The target is a DUF1161 domain-containing protein from Pseudomonas: MIVAGNALAAPKACEDLKAEIEAKIQAQGVTSYTLEIISAEEAKSQDPAMIVGSCNFGRMKIIYQKNDR

The starting antibody Fv, with its heavy chain (HC) and light chain (LC) each numbered sequentially: VH: QVQLVQSGAEVKKPGSSVKVSCKASGGIFDIPAISWVRQAPGQGLEWMGGINFIIQTANYAQKFQGRVTITADESTSTAYMELSSLRSEDTAVYYCARLYGIKSEKGMIWGQGTMVTVSS VL: DIQMTQSPSTLSASVGDRVTITCRASRDILNFLAWYQQKPGKAPKLLIYLASSLLSGVPSRFSGSGSGTEFTLTISSLQPDDFATYYCQQFEYGDQLTFGGGTKVEIK

Predicted structure:
Amino acid sequence: MIVAGNALAAPKACEDLKAEIEAKIQAQGVTSYTLEIISAEEAKSQDPAMIVGSCNFGRMKIIYQKNDR
Amino acid sequence: QVQLVQSGAEVKKPGSSVKVSCKASGGIFDIPAISWVRQAPGQGLEWMGGINFIIQTANYAQKFQGRVTITADESTSTAYMELSSLRSEDTAVYYCARLYGIKSEKGMIWGQGTMVTVSS
Amino acid sequence: DIQMTQSPSTLSASVGDRVTITCRASRDILNFLAWYQQKPGKAPKLLIYLASSLLSGVPSRFSGSGSGTEFTLTISSLQPDDFATYYCQQFEYGDQLTFGGGTKVEIK
Repeated sequence: MIVAGNALAAPKACEDLKAEIEAKIQAQGVTSYTLEIISAEEAKSQDPAMIVGSCNFGRMKIIYQKNDR
Repeated sequence: QVQLVQSGAEVKKPGSSVKVSCKASGGIFDIPAISWVRQAPGQGLEWMGGINFIIQTANYAQKFQGRVTITADESTSTAYMELSSLRSEDTAVYYCARLYGIKSEKGMIWGQGTMVTVSS
Repeated sequence: DIQMTQSPSTLSASVGDRVTITCRASRDILNFLAWYQQKPGKAPKLLIYLASSLLSGVPSRFSGSGSGTEFTLTISSLQPDDFATYYCQQFEYGDQLTFGGGTKVEIK
């Protein structure tokens, strides 16, 4: 986890993994955020520390952003 | 300046446990993750595991599964790594590391390291 | 687990030399690879992330390339400050991270 955040990885569908991650975030009372499923290629432009999930054999990543609104 | 300060060196007997602390300035909640890496004398780097505070999930390297526990205390901005059933092969320097921000000048922050010696 | 194999284990070089270090992954890790420098008695220092992106403050003589399973770190003109051990590290899956065995760059 030195370059990237410690992420969840699963063989299940990316939407199922995203739902699991969202439940963990909401359980902590976090109210303003986004979670986005993006390709690993798109993730190249993102801060690796914001990768909270990996699915589809690493081809898709789930990116967390804290919204300030 | 952002720092990670680890607890002091430890000498342990085989079969015991060690718990190393890693205190962050600026609060652990501002950090998405902390990793633990060890290095035996004259050897390479070995990732042990880490904790992600966004999802409150710890992951452990397969080699250490069942022997390592990584936790955090919000009130003190401190992460902990506990390694049980110690053996002489666990003699190493243990580091905590925090990704401050890949696009910031700080980059990555490492603790100073904690020497753990396991001997009879 | 994804195994990372570095070569060579040890490299002897002179100041001014071009140095190339290779890292191979046991399976496709796209570009999710980092390079670290470590000097004796000190914590490692991140040099390159995502295979080719230099961190701020890292000298431009350092470069990284590759994707998939084959990666290289190149020092275009070796300086005295560059004698150190270098590690690659994969983070493609995010839940299991693996370092290579390291490459020690020594004075010839």

All structures and binding effects here are computed, not measured, and may be mistaken.

Step 1 makes HC Phe53Pro, HC Leu99Trp and LC Tyr93Asp. Judged against the starting design, the variant's predicted hold on the target is looser. Originally, HC Leu99 rests on target Val3 and Ala49, and LC Tyr93 on target Phe57 and Gly58. The variant cannot be placed reliably, so contacts cannot explain the loss. The mutations are dropped.

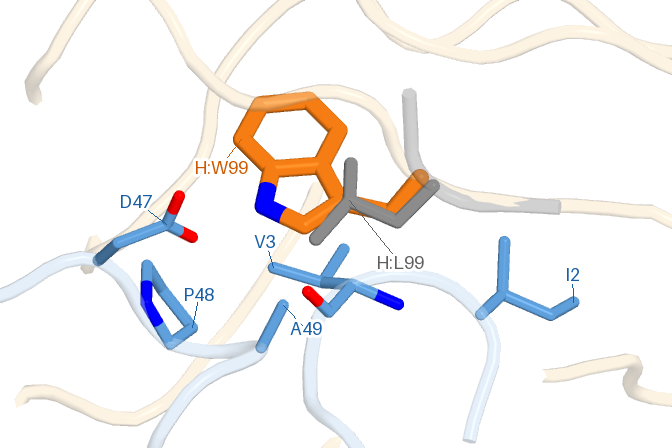
HC Leu99Trp overlaid on the earlier pose near target Val3, Pro48 and Ala49, with the old side chain gray, the new orange and the target blue. These views use one predicted model apiece and draw its polar contacts as dashes; some don't hold up in repeat predictions, and the text doesn't count them.

Step 2 combines HC Leu99Trp, LC Asn31Asp and LC Glu92Leu. With these, the complex is expected to be more stable. LC Asp31 turns a simple contact with target Lys44 into a salt bridge. LC Leu92 gives up the salt bridge to target Lys61, but keeps its backbone hydrogen bond there and lies against target Gly58. The pose shifts, and HC Trp99 meets target Pro48. Charge pairing and new nonpolar contact may both help. All three carry forward.

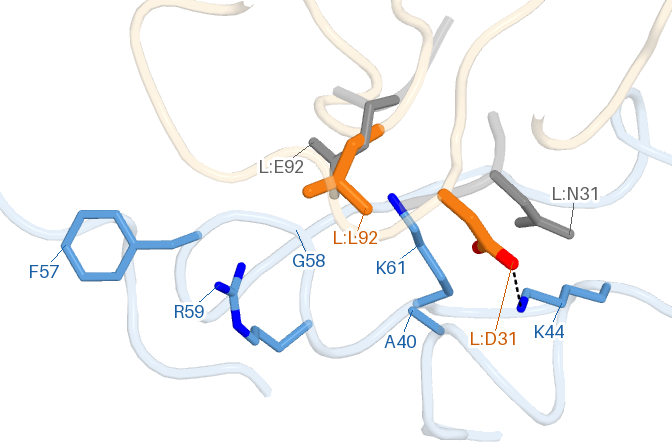
LC Glu92Leu and LC Asn31Asp with target Lys44, Gly58 and Lys61.

Step 3 tries HC Ile55Asp, HC Trp99Tyr and HC Tyr100Val. Carrying them, the antibody is predicted to be a far weaker binder than the best design so far, and they are discarded. No dependable pose emerges. HC Ile55 normally sits against target Ile25 and Val52, so a charge on that greasy patch is one plausible cost.

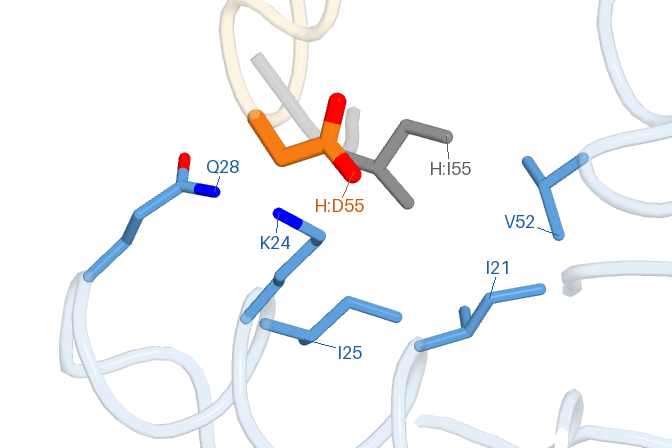
HC Ile55Asp overlaid on the earlier pose near target Lys24, Ile25 and Val52.

In step 4, HC Pro32Val, HC Ile54Leu and LC Leu92Glu yield a much looser binder in the model, and none is kept. HC Val32 loses target Met50, while HC Leu54 loses target Met50, Val52 and a backbone hydrogen bond to Gln28. LC Glu92 recovers the salt bridge to target Lys61, but the one between LC Asp28 and target Arg59 breaks. Nonpolar packing apparently thins with no net gain in charge pairing.

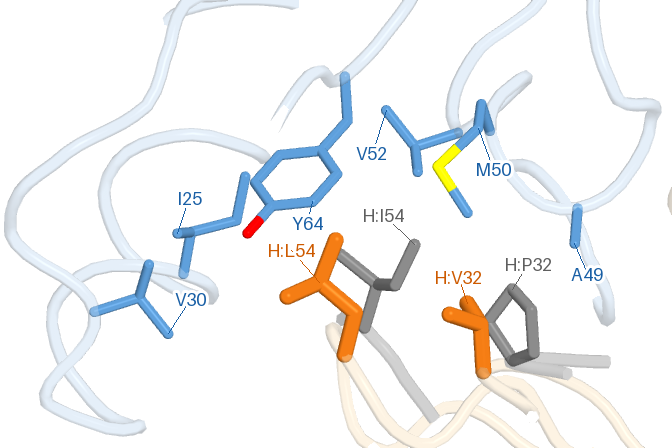
HC Ile54Leu and HC Pro32Val with target Ile25, Met50, Val52 and Tyr64.

Step 5 makes LC Phe32Trp alone. In the prediction, this variant seems to bind more strongly than the best design so far. In this CDR-L1 position, phenylalanine touches target Ala40 and Lys44. Tryptophan keeps both and adds target Ala43, Ile51 and Lys61. The larger ring probably covers more nonpolar surface, including the lysines' carbon chains. It carries forward.

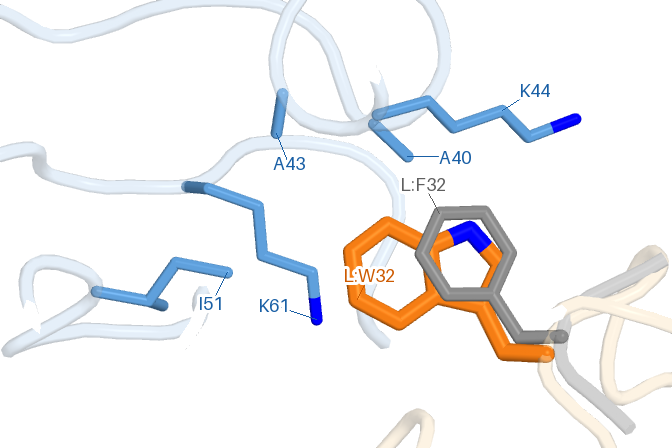
LC Phe32Trp with target Ala40, Ala43, Lys44, Ile51 and Lys61.

Step 6 brings HC Tyr100Thr, LC Gly94Pro and LC Leu97Thr. The modelled interaction keeps about the strength of the best design so far. LC Pro94 reaches target Gly53, while neither threonine makes lasting contact. The pose moves, gaining hydrogen bonds to target Lys24 and Gly58 but losing one to Gln28 along with some packing. These changes may cancel, and the set is not adopted.

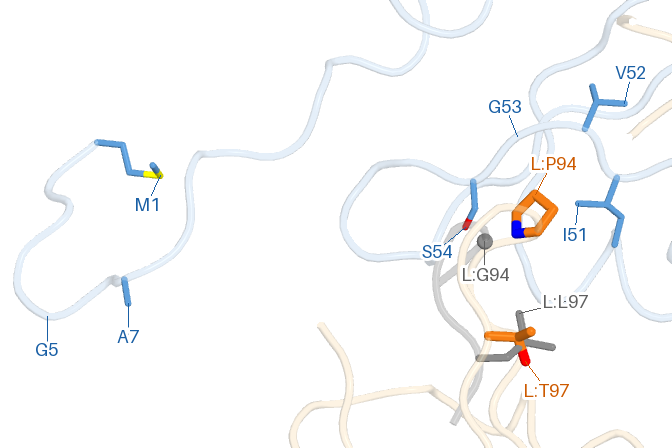
LC Gly94Pro and LC Leu97Thr with target Met1, Gly53 and Ser54.

Step 7 introduces HC Lys106Trp, LC Tyr93Asn and LC Leu97Ile. Against the best design so far, the computed hold on the target is firmer. In CDR-H3, where lysine only grazes the target, HC Trp106 lies against target Lys44 and Pro48 and hydrogen bonds to the backbone of Lys44 and Gln46. The backbone of HC Gly101 also gains a bond to target Asp47. LC Asn93 leaves target Phe57 for Ala9 and Ser54, hydrogen bonding to the serine, while LC Ile97 just brushes target Ile2. The added bonds and packing likely explain the gain, though no mutation is isolated. All three are kept.

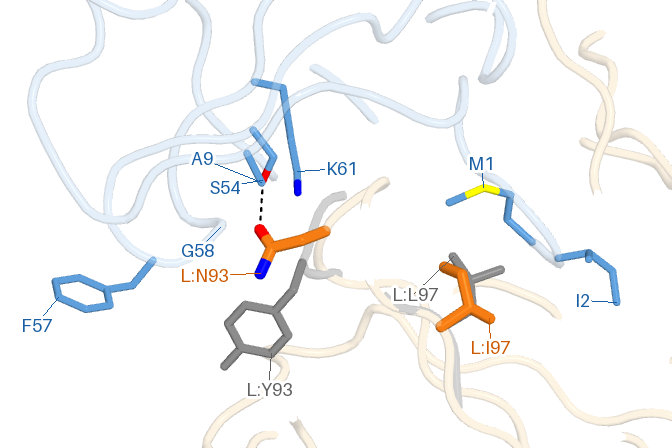
LC Tyr93Asn and LC Leu97Ile with target Ile2, Ala9, Ser54 and Phe57.

Step 8 makes HC Ile54Val in CDR-H2. With it, the complex is expected to be about as stable as before. The shorter side chain loses target Val52 but retains Ile25 and Tyr64, which appears to be enough. Isoleucine stays.

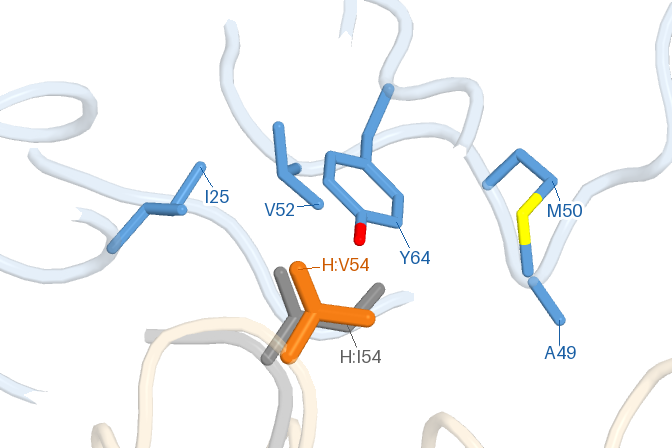
HC Ile54Val with target Ile25, Val52 and Tyr64.

Step 9 makes HC Pro32Gly in CDR-H1. Carrying it, the antibody is predicted to bind much like the best design so far. Proline rests on target Ala49 and Met50, whereas glycine hardly reaches Ala49, suggesting that this packing contributes little. Proline stays.

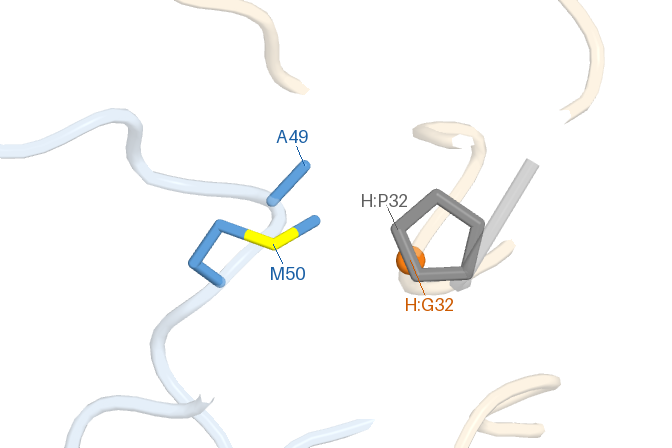
HC Pro32Gly with target Ala49 and Met50.

In step 10, HC Ile31His, HC Ile54Val and LC Ser53Arg yield a binder computed to be roughly equivalent to the best design so far. From a previously idle position, HC His31 hydrogen bonds to target Asp47 and touches Ala49 and Met50. LC Arg53 reaches target Lys44 but brings two positive charges together, and HC Val54 again loses target Val52. The new contacts give no evident net benefit, and the set is left out.

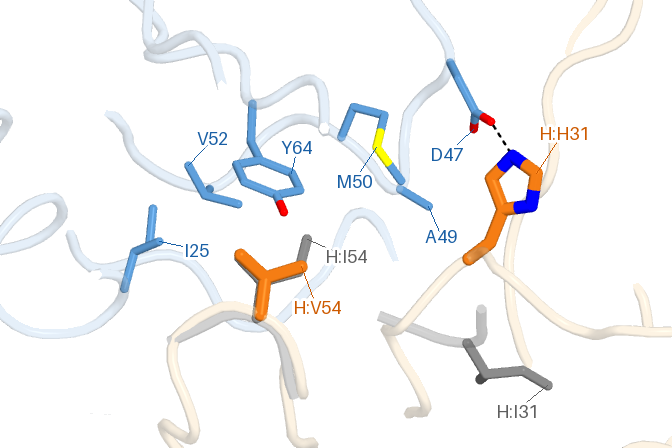
HC Ile54Val and HC Ile31His with target Ile25, Asp47, Met50 and Tyr64.

Step 11 makes LC Leu50Gln in CDR-L2. As modelled, the variant seems to bind less strongly than the best design so far. Both side chains touch target Lys44, but with glutamine, HC Trp106 loses its packing and hydrogen bond there, and HC Gly101 loses its bond to target Asp47. New hydrogen bonds elsewhere do not compensate. Leucine may help seat CDR-H3, and it is retained.

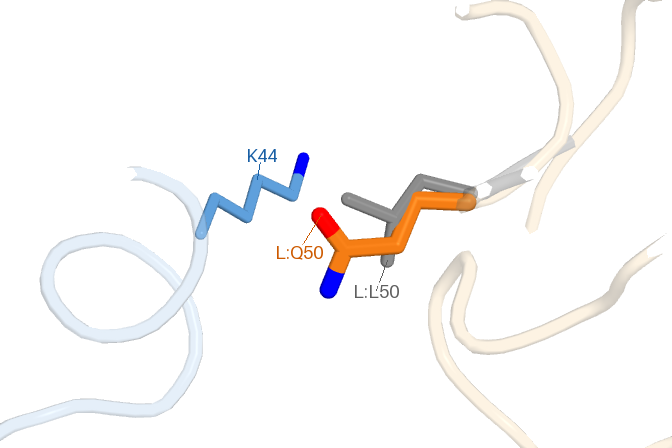
LC Leu50Gln with target Lys44.

Step 12 combines HC Asn59Ser, LC Asp28Ser and LC Leu92Asp. The predicted interaction loses a great deal of strength against the best design so far. LC Ser28 cannot keep the salt bridge to target Arg59, and LC Asp92 only skims target Gly58 and Lys61. LC Asn93 comes away from target Ser54, while HC Ser59 bonds to the target backbone at Gly5 instead of Ala7. The eroded LC contacts are the likely cause, and the set is dropped.

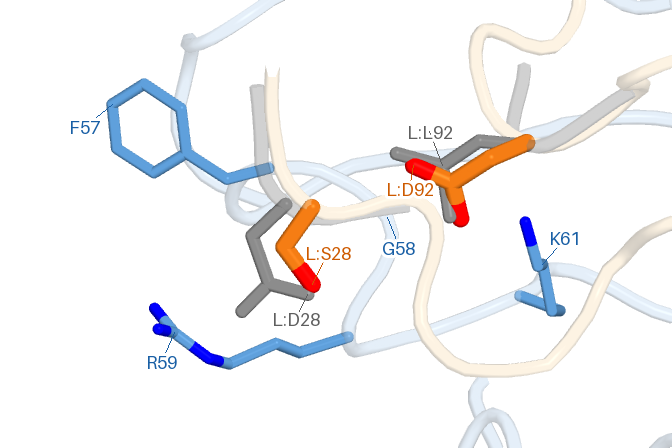
LC Leu92Asp and LC Asp28Ser with target Gly58, Arg59 and Lys61.

Step 13 tries HC Gly50Asp, LC Leu30Ile and LC Gly94Asn. Compared with the best design so far, the modelled hold is looser. LC Ile30 still touches target Arg59, and neither glycine replacement gains a firm contact. The pose shifts and HC Ile54 leaves target Val52, but that loss is tolerated in step 8, so the cause is unclear. None is kept.

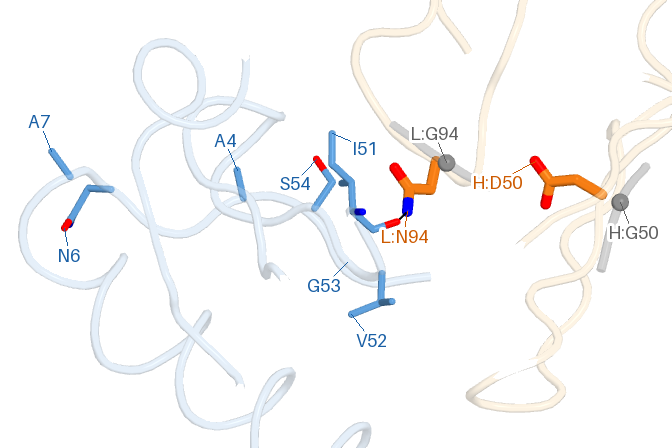
LC Gly94Asn and HC Gly50Asp with target Asn6, Ile51, Val52 and Ser54.

Step 14 makes LC Ser53Arg alone. If the binder acquires it, the complex is predicted to remain about as stable. Unlike serine, arginine reaches target Lys44, but repulsion between like charges may offset the packing. Serine stays.

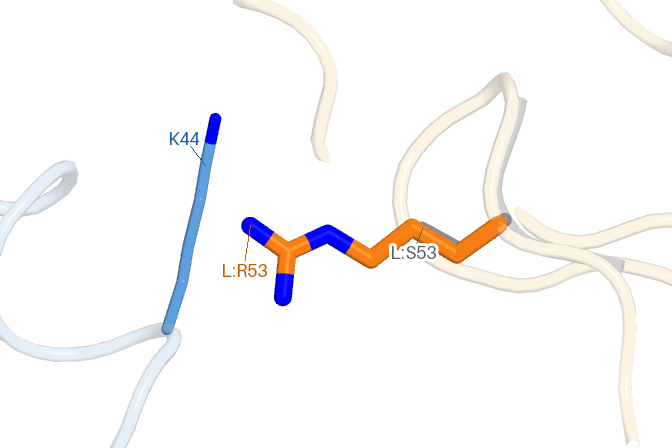
LC Ser53Arg with target Lys44.

Step 15 brings HC Asp30Arg, HC Ala58Leu and LC Asp95Glu. Carrying these, the antibody is expected to be a much weaker binder than the best design so far. HC Arg30 puts a positive charge near target Lys66, HC Leu58 makes no lasting contact, and LC Glu95 touches target Ala9 as aspartate does. The CDR-H3 contacts lost in step 11 disappear again. That loss and the repulsion may both contribute, and the set is discarded.

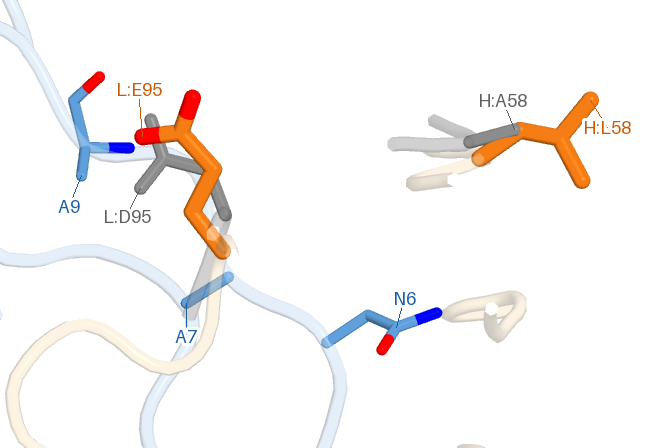
LC Asp95Glu and HC Ala58Leu with target Asn6, Ala7 and Ala9.

In step 16, HC Gly50Leu, HC Tyr100Ser and LC Leu50Gln yield a looser binder in the prediction, and none is adopted. Neither new HC side chain engages the target firmly. LC Gln50 still meets target Lys44, but the same CDR-H3 contacts vanish, although HC Trp106 now touches target Gln46 and Asp47. Step 11 suggests that the glutamine could account for this by itself.

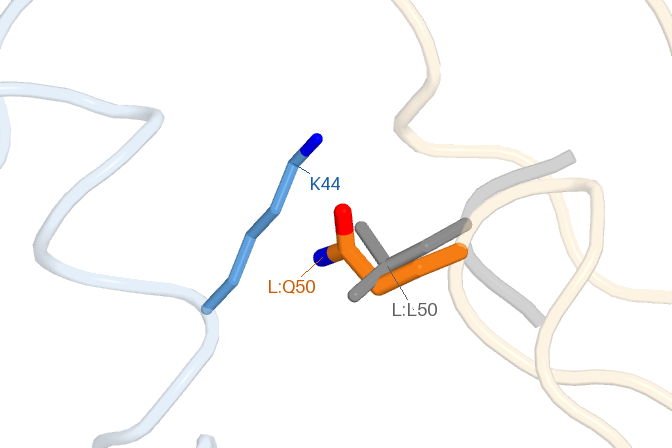
LC Leu50Gln beside target Lys44.

The best design overall comes from step 7 and is predicted to bind far better than the start. It carries HC Leu99Trp and Lys106Trp, with LC Asn31Asp, Phe32Trp, Glu92Leu, Tyr93Asn and Leu97Ile: VH: QVQLVQSGAEVKKPGSSVKVSCKASGGIFDIPAISWVRQAPGQGLEWMGGINFIIQTANYAQKFQGRVTITADESTSTAYMELSSLRSEDTAVYYCARWYGIKSEWGMIWGQGTMVTVSS VL: DIQMTQSPSTLSASVGDRVTITCRASRDILDWLAWYQQKPGKAPKLLIYLASSLLSGVPSRFSGSGSGTEFTLTISSLQPDDFATYYCQQFLNGDQITFGGGTKVEIK

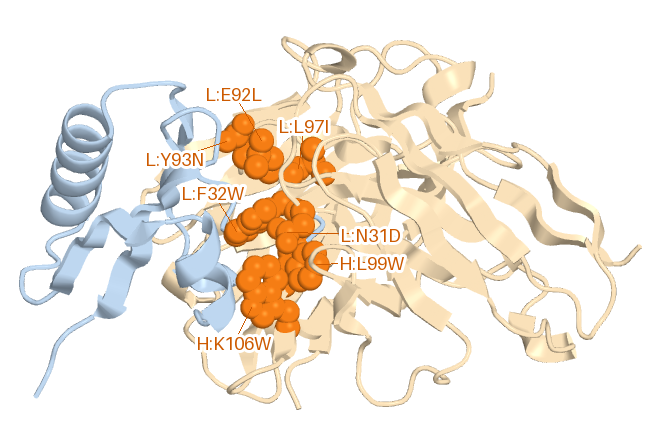
The final complex, with the target pale blue, the binder pale orange and side chains that differ from the start as orange spheres.

The predictions favor large aromatic side chains against the target stretch from Ala40 to Ile51. LC Trp32 is the only gain shown in isolation, while HC Trp99 and HC Trp106 arrive in improved combinations, with LC Leu50 apparently supporting the latter. They also favor acidic LC Asp28 and LC Asp31 opposite target Arg59 and Lys44, nonpolar LC Leu92 against target Gly58, and small polar LC Asn93 beside target Ser54. The patch around target Ile25 suits hydrophobic HC Ile54 and HC Ile55, with valine tolerated at the former.

The predictions disfavor glutamine at LC 50 and changes that pull CDR-H3 away from target Lys44 and Asp47. On the evidence of combined mutations only, they also disfavor acids at HC 55 or LC 92, removal of LC Asp28, and a positive charge near target Lys66.